User: The target is the DUF4174 domain-containing protein from Terriglobus roseus.

Target sequence: MKTSATALLVTASAVATGAQQAPQDLLADLHHLARPVLIFGSAGDARVNEQYSALKDHAAESNDRQMHVILLCDTPLPQFQDGGAKPEMSVATLAEQQALRKRFHVAPEAFAVILVGKDGGEKLRSDRPVTWERLQSTIDAMPMRQQEMRSKPQ

Starting nanobody, numbered sequentially: QVQLVETGGGSVQAGDSLTLSCAASERISSFLSMGWYRQVPGKEREPVAALSLERGSTNYADSVEGRFTISRDNAKNTMYLRMSSLKPEDTAVYYCAAASRKRRRLSDFYWGQGTQVTVSS

Predicted complex (target, then binder):
């Protein structure tokens, strides 16, 4: 079958048969390795910066829990302070944002925070920023996290 | 590895205009987004303007909307901030920034060295 002349052909999009390999699935790369924190927002959404700052303020503790921030907003340049520990994070492409909004049923332009477990399951969802303490307590109640804590040397 | 270099800062009077430039060492079309931040001593850097390289959309802080315009020239690998109707409260060090996803799961953020803008009343 002859391919179209250019990537400019936005054929309805829908494509494809997905028989073709989809671009990298960001969550699949993290499955069993990390606990993603999905931060959805519109362009310039101050709540995205608020949520990121809560994790940045606890970056070492976030990294100890293998949390991984995924920024799902149009202009992902969150407020930073130079120096210090930083949480593990990814900035999603437009295609990844659209796919994840569909998968997690987040309306276009809506704000949401979603914690995903290492098993790929949704563990927490909020339409407002959540405190570090809420994220921490949710993770620390998980059996897999409790196993991890018992296995750590002192 | 990626270098961003700001130019165009200086001292001006309230009401004046100034254009900042940010030259990148790589094609800027490879970034996800770029933007301008500013910092007053003792405070965190704050976003001023952002540009999505995927969509072309722009976003501005409320304090600068209508006065500042972010733009780009892909052929010159340069982003611009055109600032008009400057006020003393716009006095700050201005940084350009870019977000890229060159590593498989991690994003890199790049910053310029900053350029001083001083607005006298």
């Amino acid at each position: 079958m002859k391919t179209s002349a250019t990537a400019l052909l936005v054929t309805a999009s829908a494509v494809a048969t997905g028989a073709q390999q989809a671009p990298q699935d960001l969550l699949a790369d993290l499955h069993h390795l990390a606990r993603p924190v999905l931060i959805f927002g519109s362009a310039g959404d101050a709540r995205v910066n608020e949520q990121y700052s809560a994790l940045k303020d606890h970056a070492a503790e976030s990294n100890d829990r293998q949390m991984h921030v995924i920024l799902l907003c149009d202009t992902p340049l969150p407020q930073f302070q130079d120096g210090g520990a930083k949480p593990e994070m990814s900035v999603a492409t437009l295609a990844e944002q659209q796919a994840l909004r569909k998968r997690f049923h987040v309306a276009p332009e809506a704000f949401a925070v979603i914690l995903v477990g290492k098993d790929g399951g949704e563990k927490l969802r909020s339409d407002r920023p959540v405190t570090w303490e809420r994220l921490q307590s949710t993770i620390d109640a998980m059996p897999m996290r409790q196993q991890e804590m018992r296995s750590k040397p002192q | 590895q990626v270098q961003l270099v700001e130019t165009g800062g200086g001292s001006v009077q309230a009401g004046d205009s100034l254009t900042l430039s940010c030259a990148a060492s790589e094609r800027i079309s490879s970034f996800l987004s770029m933007g301008w931040y500013r910092q007053v001593p003792g405070k965190e850097r704050e976003p001023v303007a952002a540009l999505s390289l995927e969509r072309g959309s722009t976003n501005y802080a409320d304090s600068v909307e209508g006065r500042f315009t972010i733009s780009r020239d892909n052929a010159k690998n340069t982003m611009y901030l055109r600032m008009s109707s400057l006020k003393p409260e716009d006095t700050a060090v201005y940084y350009c920034a870019a977000a890229s996803r060159k590593r498989r799961r991690l994003s890199d953020f790049y910053w310029g060295q900053g350029t001083q803008v001083t607005v006298s009343s």

All structures here are modeled, so every effect on binding is a prediction rather than a measurement.

In the binder's CDR3, S107 pairs backbones with target M89, rests against S90 and V91, and hydrogen-bonds to V91's backbone. What does S107->L do?

Expert: It ranks far lower, and no reliable pose emerges. Leucine cannot make serine's side-chain hydrogen bonds and may be too bulky so close to the target strand.

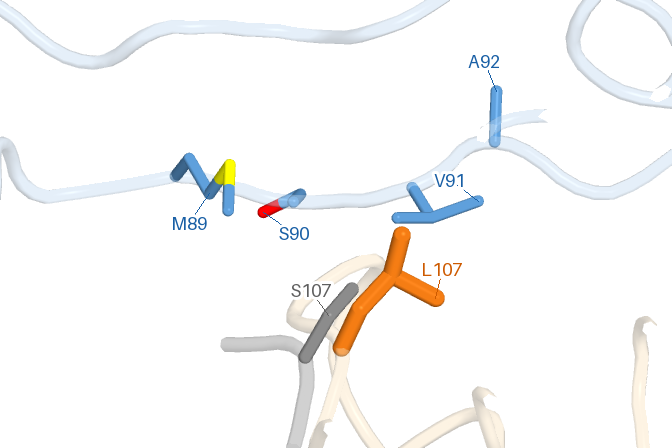
S107->L overlaid on the earlier pose near target M89, S90, V91 and A92, with the old side chain gray, the new orange and the target blue. Throughout, dashed lines are the polar contacts of just the one model drawn; the text goes by what most predictions agree on, which may be fewer bonds.

User: What about S107->V, a smaller replacement for that strand-contacting serine?

Expert: It is inferior by the score, again without a dependable pose. Valine also lacks the hydroxyl, and its branching may crowd the strand. The starting sequence remains the working design.

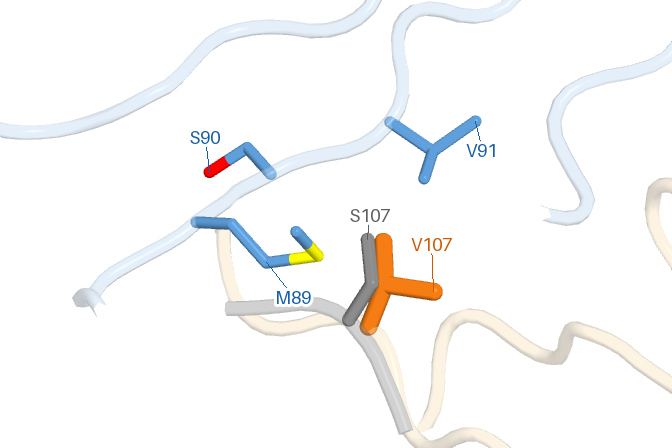
S107->V beside target M89, S90 and V91.

User: Next is S52->I + R101->S. In CDR2, S52 grazes target D74 and T75; in CDR3, R101 forms a salt bridge with target E96.

Expert: The pair is predicted to impair binding and is dropped. Its pose is uncertain. Losing the salt bridge or putting a greasy group beside an aspartate could each be responsible.

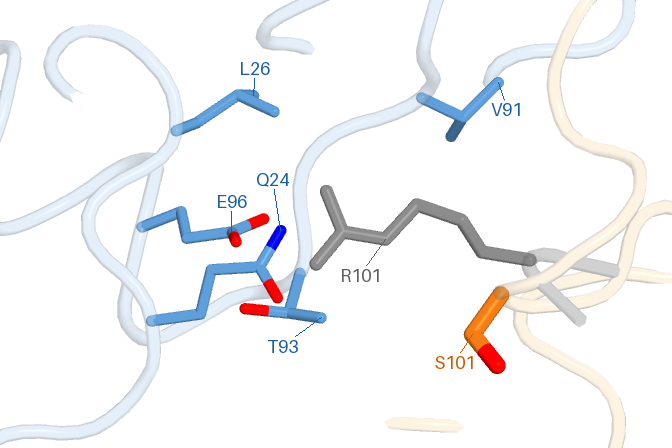
R101->S overlaid on the earlier pose near target L26, V91, T93 and E96.

User: F109 in CDR3 lies against target P78, F80, M89 and V91. How does F109->V fare?

Expert: It comes out behind in the prediction, with no settled pose. Valine is probably too small to cover this hydrophobic patch as the ring does.

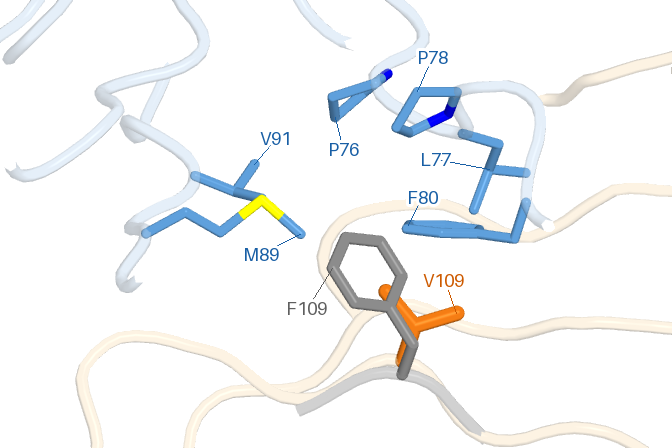
F109->V overlaid on the earlier pose near target P78, F80, M89 and V91.

User: And E54->T + S107->G? E54 in CDR2 touches target T93 and L94 and hydrogen-bonds to L94's backbone, while S107 holds the M89 to V91 strand.

Expert: This design ranks far lower and cannot be placed reliably. Threonine may not reach L94, and glycine may loosen CDR3, but their effects cannot be separated.

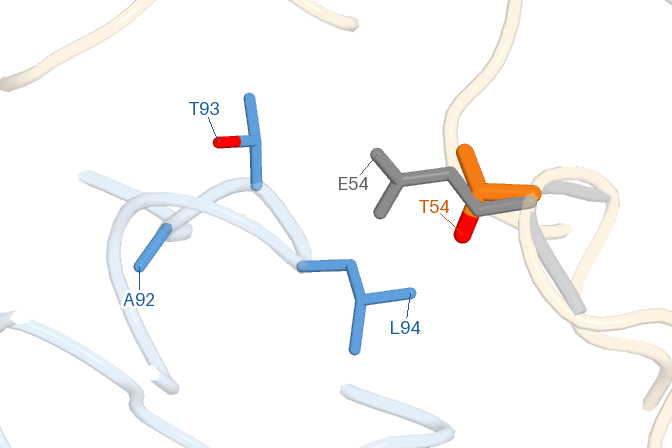
E54->T overlaid on the earlier pose near target A92, T93 and L94.

User: R105 in CDR3 contacts target D29 and L30, and its backbone hydrogen-bonds to H68 and S90. What happens with R105->H?

Expert: It is predicted to improve binding and becomes the working design. Histidine keeps the L30 contact and the S90 bond while giving up D29 and H68. A compact ring may fit more easily than a long, flexible arginine.

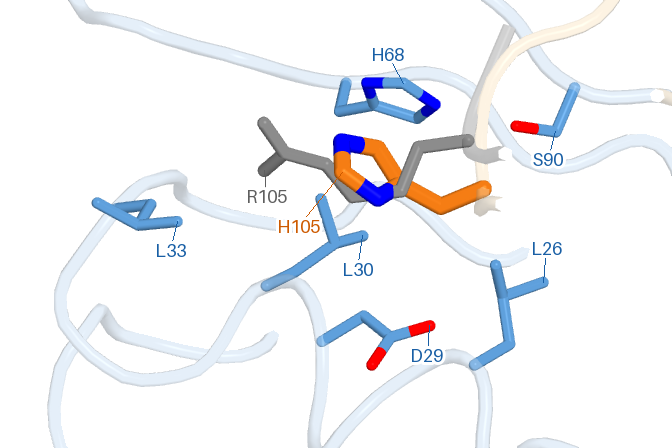
R105->H with target D29, L30, H68 and S90.

User: What about K102->R, at a CDR3 position with no lasting target contact?

Expert: It comes out ahead in the prediction and is kept. Arginine makes no lasting contact either, but binder Q39 gains a hydrogen bond to target D82, and binder N59 to the backbone of target T75. Any benefit seems indirect.

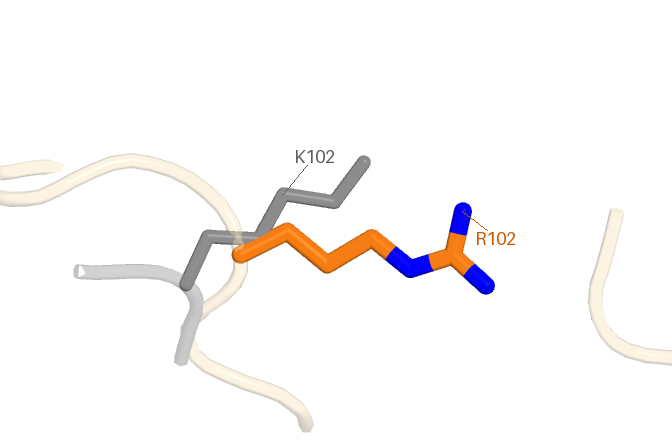
K102->R, with no target residue close enough to draw.

User: That N59, in CDR2, also nestles against target G44, T75 and L77. What does N59->Q do?

Expert: It ranks lower. Glutamine touches target A43 instead and loses the T75 bond, while binder Q39 and R45 lose their polar links to target D82. The longer side chain probably carries its amide out of position.

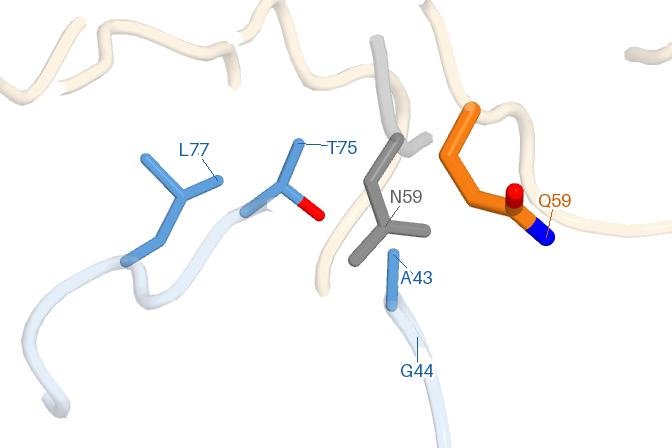
N59->Q with target A43, G44, T75 and L77.

User: R104 in CDR3 leans on target D29 and forms a salt bridge with it. How about R104->G?

Expert: The mutation is predicted to impair binding. Glycine holds no steady contact, so the lost charge pair, and perhaps a floppier loop, likely account for it.

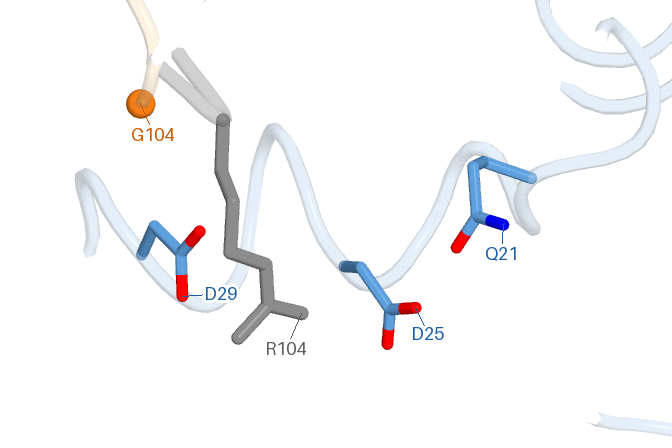
R104->G near target Q21, D25 and D29.

User: A99 in CDR3 only brushes target V91. What about A99->E?

Expert: It is far inferior by the score, with no trustworthy pose. A larger, charged group is probably hard to accommodate beside the hydrophobic V91.

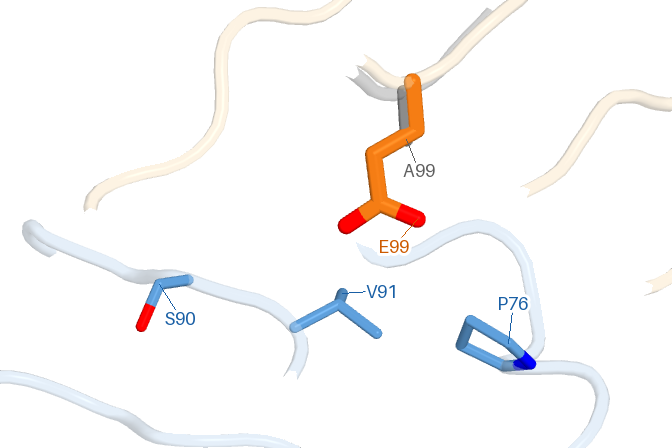
A99->E near target P76, S90 and V91.

User: Now G35->N + F109->Y. G35 in CDR1 has no steady contact, and F109 sits against target F80, M89 and V91.

Expert: Together they rank higher, giving a new working design. The pose shifts, with N35 lightly touching target P76 and L77, and Y109 just grazing V91. Binder R104 now contacts target S90 and pairs backbones with V91, and binder R45 meets target F80. Some contacts go, including binder R101's salt bridge with target E96. The rearrangement may explain the gain, but neither mutation can be credited alone.

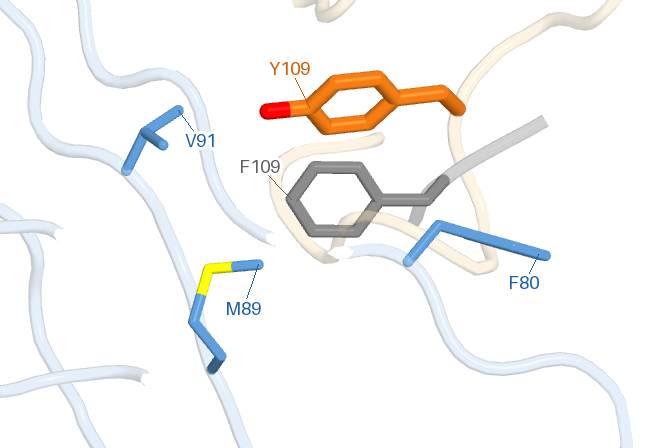
F109->Y with target F80, M89 and V91.

User: S33, also in CDR1, makes no consistent contact. What does S33->I do?

Expert: It is superior by the score and is carried forward. Isoleucine settles against target P76 and V91, plausibly burying nonpolar surface that serine leaves unused.

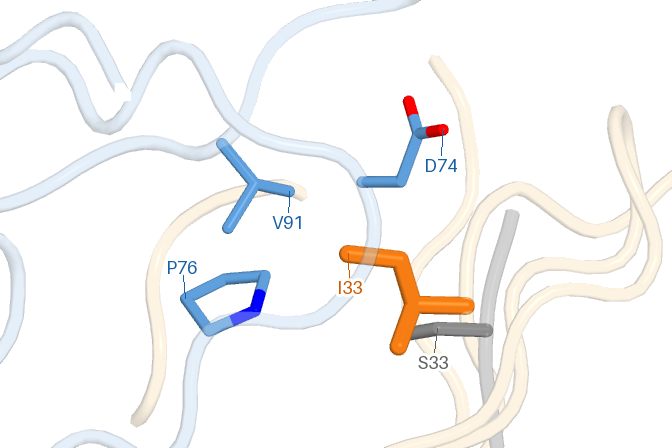
S33->I with target D74, P76 and V91.

User: What about N59->L? The asparagine still touches target G44, T75 and L77 and bonds to T75's backbone.

Expert: It comes out far behind in the prediction. Leucine touches the same residues but cannot make the hydrogen bond, and among other rearrangements binder I33 leaves target V91. Packing alone appears insufficient here.

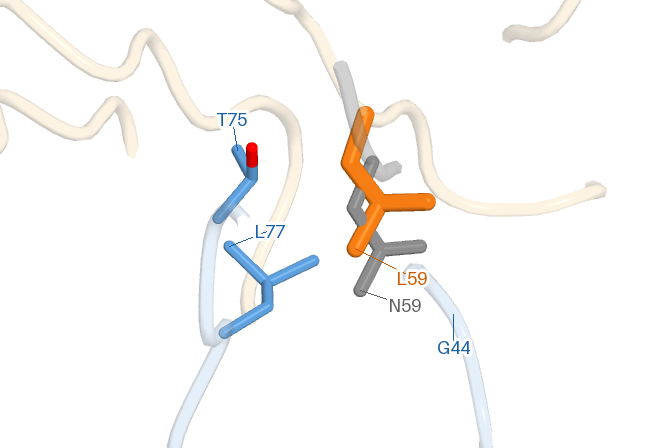
N59->L with target G44, T75 and L77.

User: And N59->S, replacing that same T75-bonded asparagine?

Expert: This one is predicted to improve binding and becomes the working design. Serine gives up the packing but hydrogen-bonds to both the backbone and side chain of target T75. Binder E44 also gains a salt bridge with target K56. Considering glutamine and leucine too, the position seems to need a short polar group that can bond to T75.

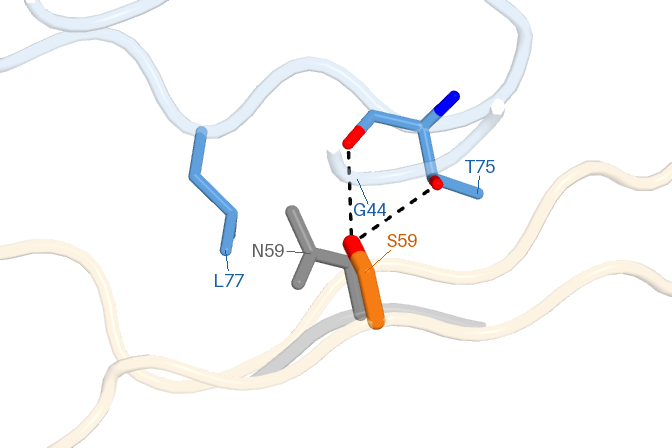
N59->S with target G44, T75 and L77.

User: How does A99->V fare, given the alanine's light contact with target V91?

Expert: It ranks lower. Valine makes no steady contact, and although some contacts form elsewhere, binder R45 loses target F80 and its backbone bond to D82. As with glutamate, extra bulk may be the problem.

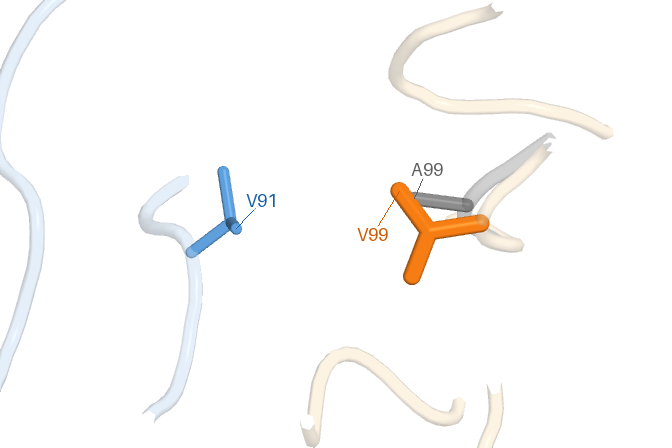
A99->V near target V91.

User: Y109 only skims target V91. What happens with Y109->N?

Expert: It is predicted to impair binding severely. Asparagine has no stable target contact, and binder E44's salt bridge with target K56 disappears amid other changes. The faint V91 contact hardly explains so large a drop. Since valine also fares poorly here, an aromatic ring may help support CDR3.

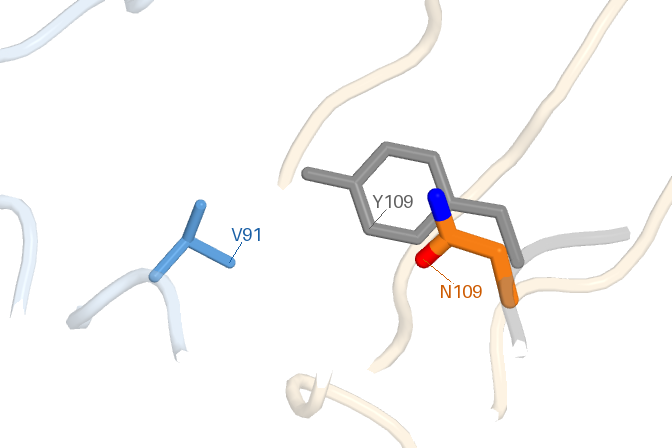
Y109->N near target V91.

User: In the working design, S107 now rests against target K86. What does S107->I do?

Expert: It is far inferior by the score. The pose shifts and isoleucine lands on target V91, while binder I33 loses V91, binder L32 loses target T93, and binder R45 loses target F80. The new hydrophobic contact seems to come at the expense of the surrounding fit.

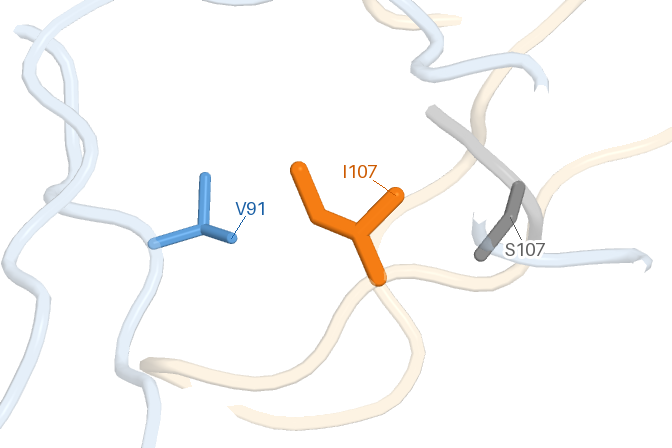
S107->I near target V91, with the earlier binder overlaid on the new pose.

User: Which design is best overall?

Expert: The one carrying S33->I + G35->N + N59->S + K102->R + R105->H + F109->Y. It ranks far higher than the start, and its modeled interface is confident.

Final sequence: QVQLVETGGGSVQAGDSLTLSCAASERISSFLIMNWYRQVPGKEREPVAALSLERGSTSYADSVEGRFTISRDNAKNTMYLRMSSLKPEDTAVYYCAAASRRRRHLSDYYWGQGTQVTVSS

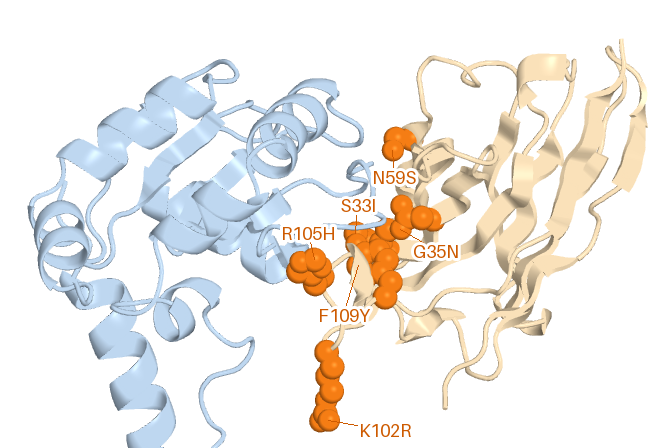
The final complex, with the target pale blue, the binder pale orange and the side chains that differ from the start as orange spheres.

User: What does this target want from a binder?

Expert: The predictions favor a binder that grips the target's D74 to D82 loop and the stretch from K86 to E96.

Nonpolar contacts fill the middle: binder I33 on target P76 and V91, and binder L106 on target P78 and F80, with framework Y37 and W111 also meeting F80. In CDR2, the predictions favor a short hydrogen-bonding side chain at 59 for target T75. Beside it, binder R55 and S57 engage target D74, and binder E54 reaches target L94.

In CDR3, binder R104 pairs backbones with target V91 and forms a salt bridge with E96, while H105 lies along target P87 to M89. Framework charges complete the interface, with binder R45 opposite target D82 and binder E44 opposite target K56.

At the other tested binder positions, the predictions favor a small alanine at 99, serine at 107 and an aromatic ring at 109. They argue against longer or purely hydrophobic side chains at 59, added bulk or charge at 99, glycine at 104, aliphatic replacements at 107 and smaller nonaromatic residues at 109.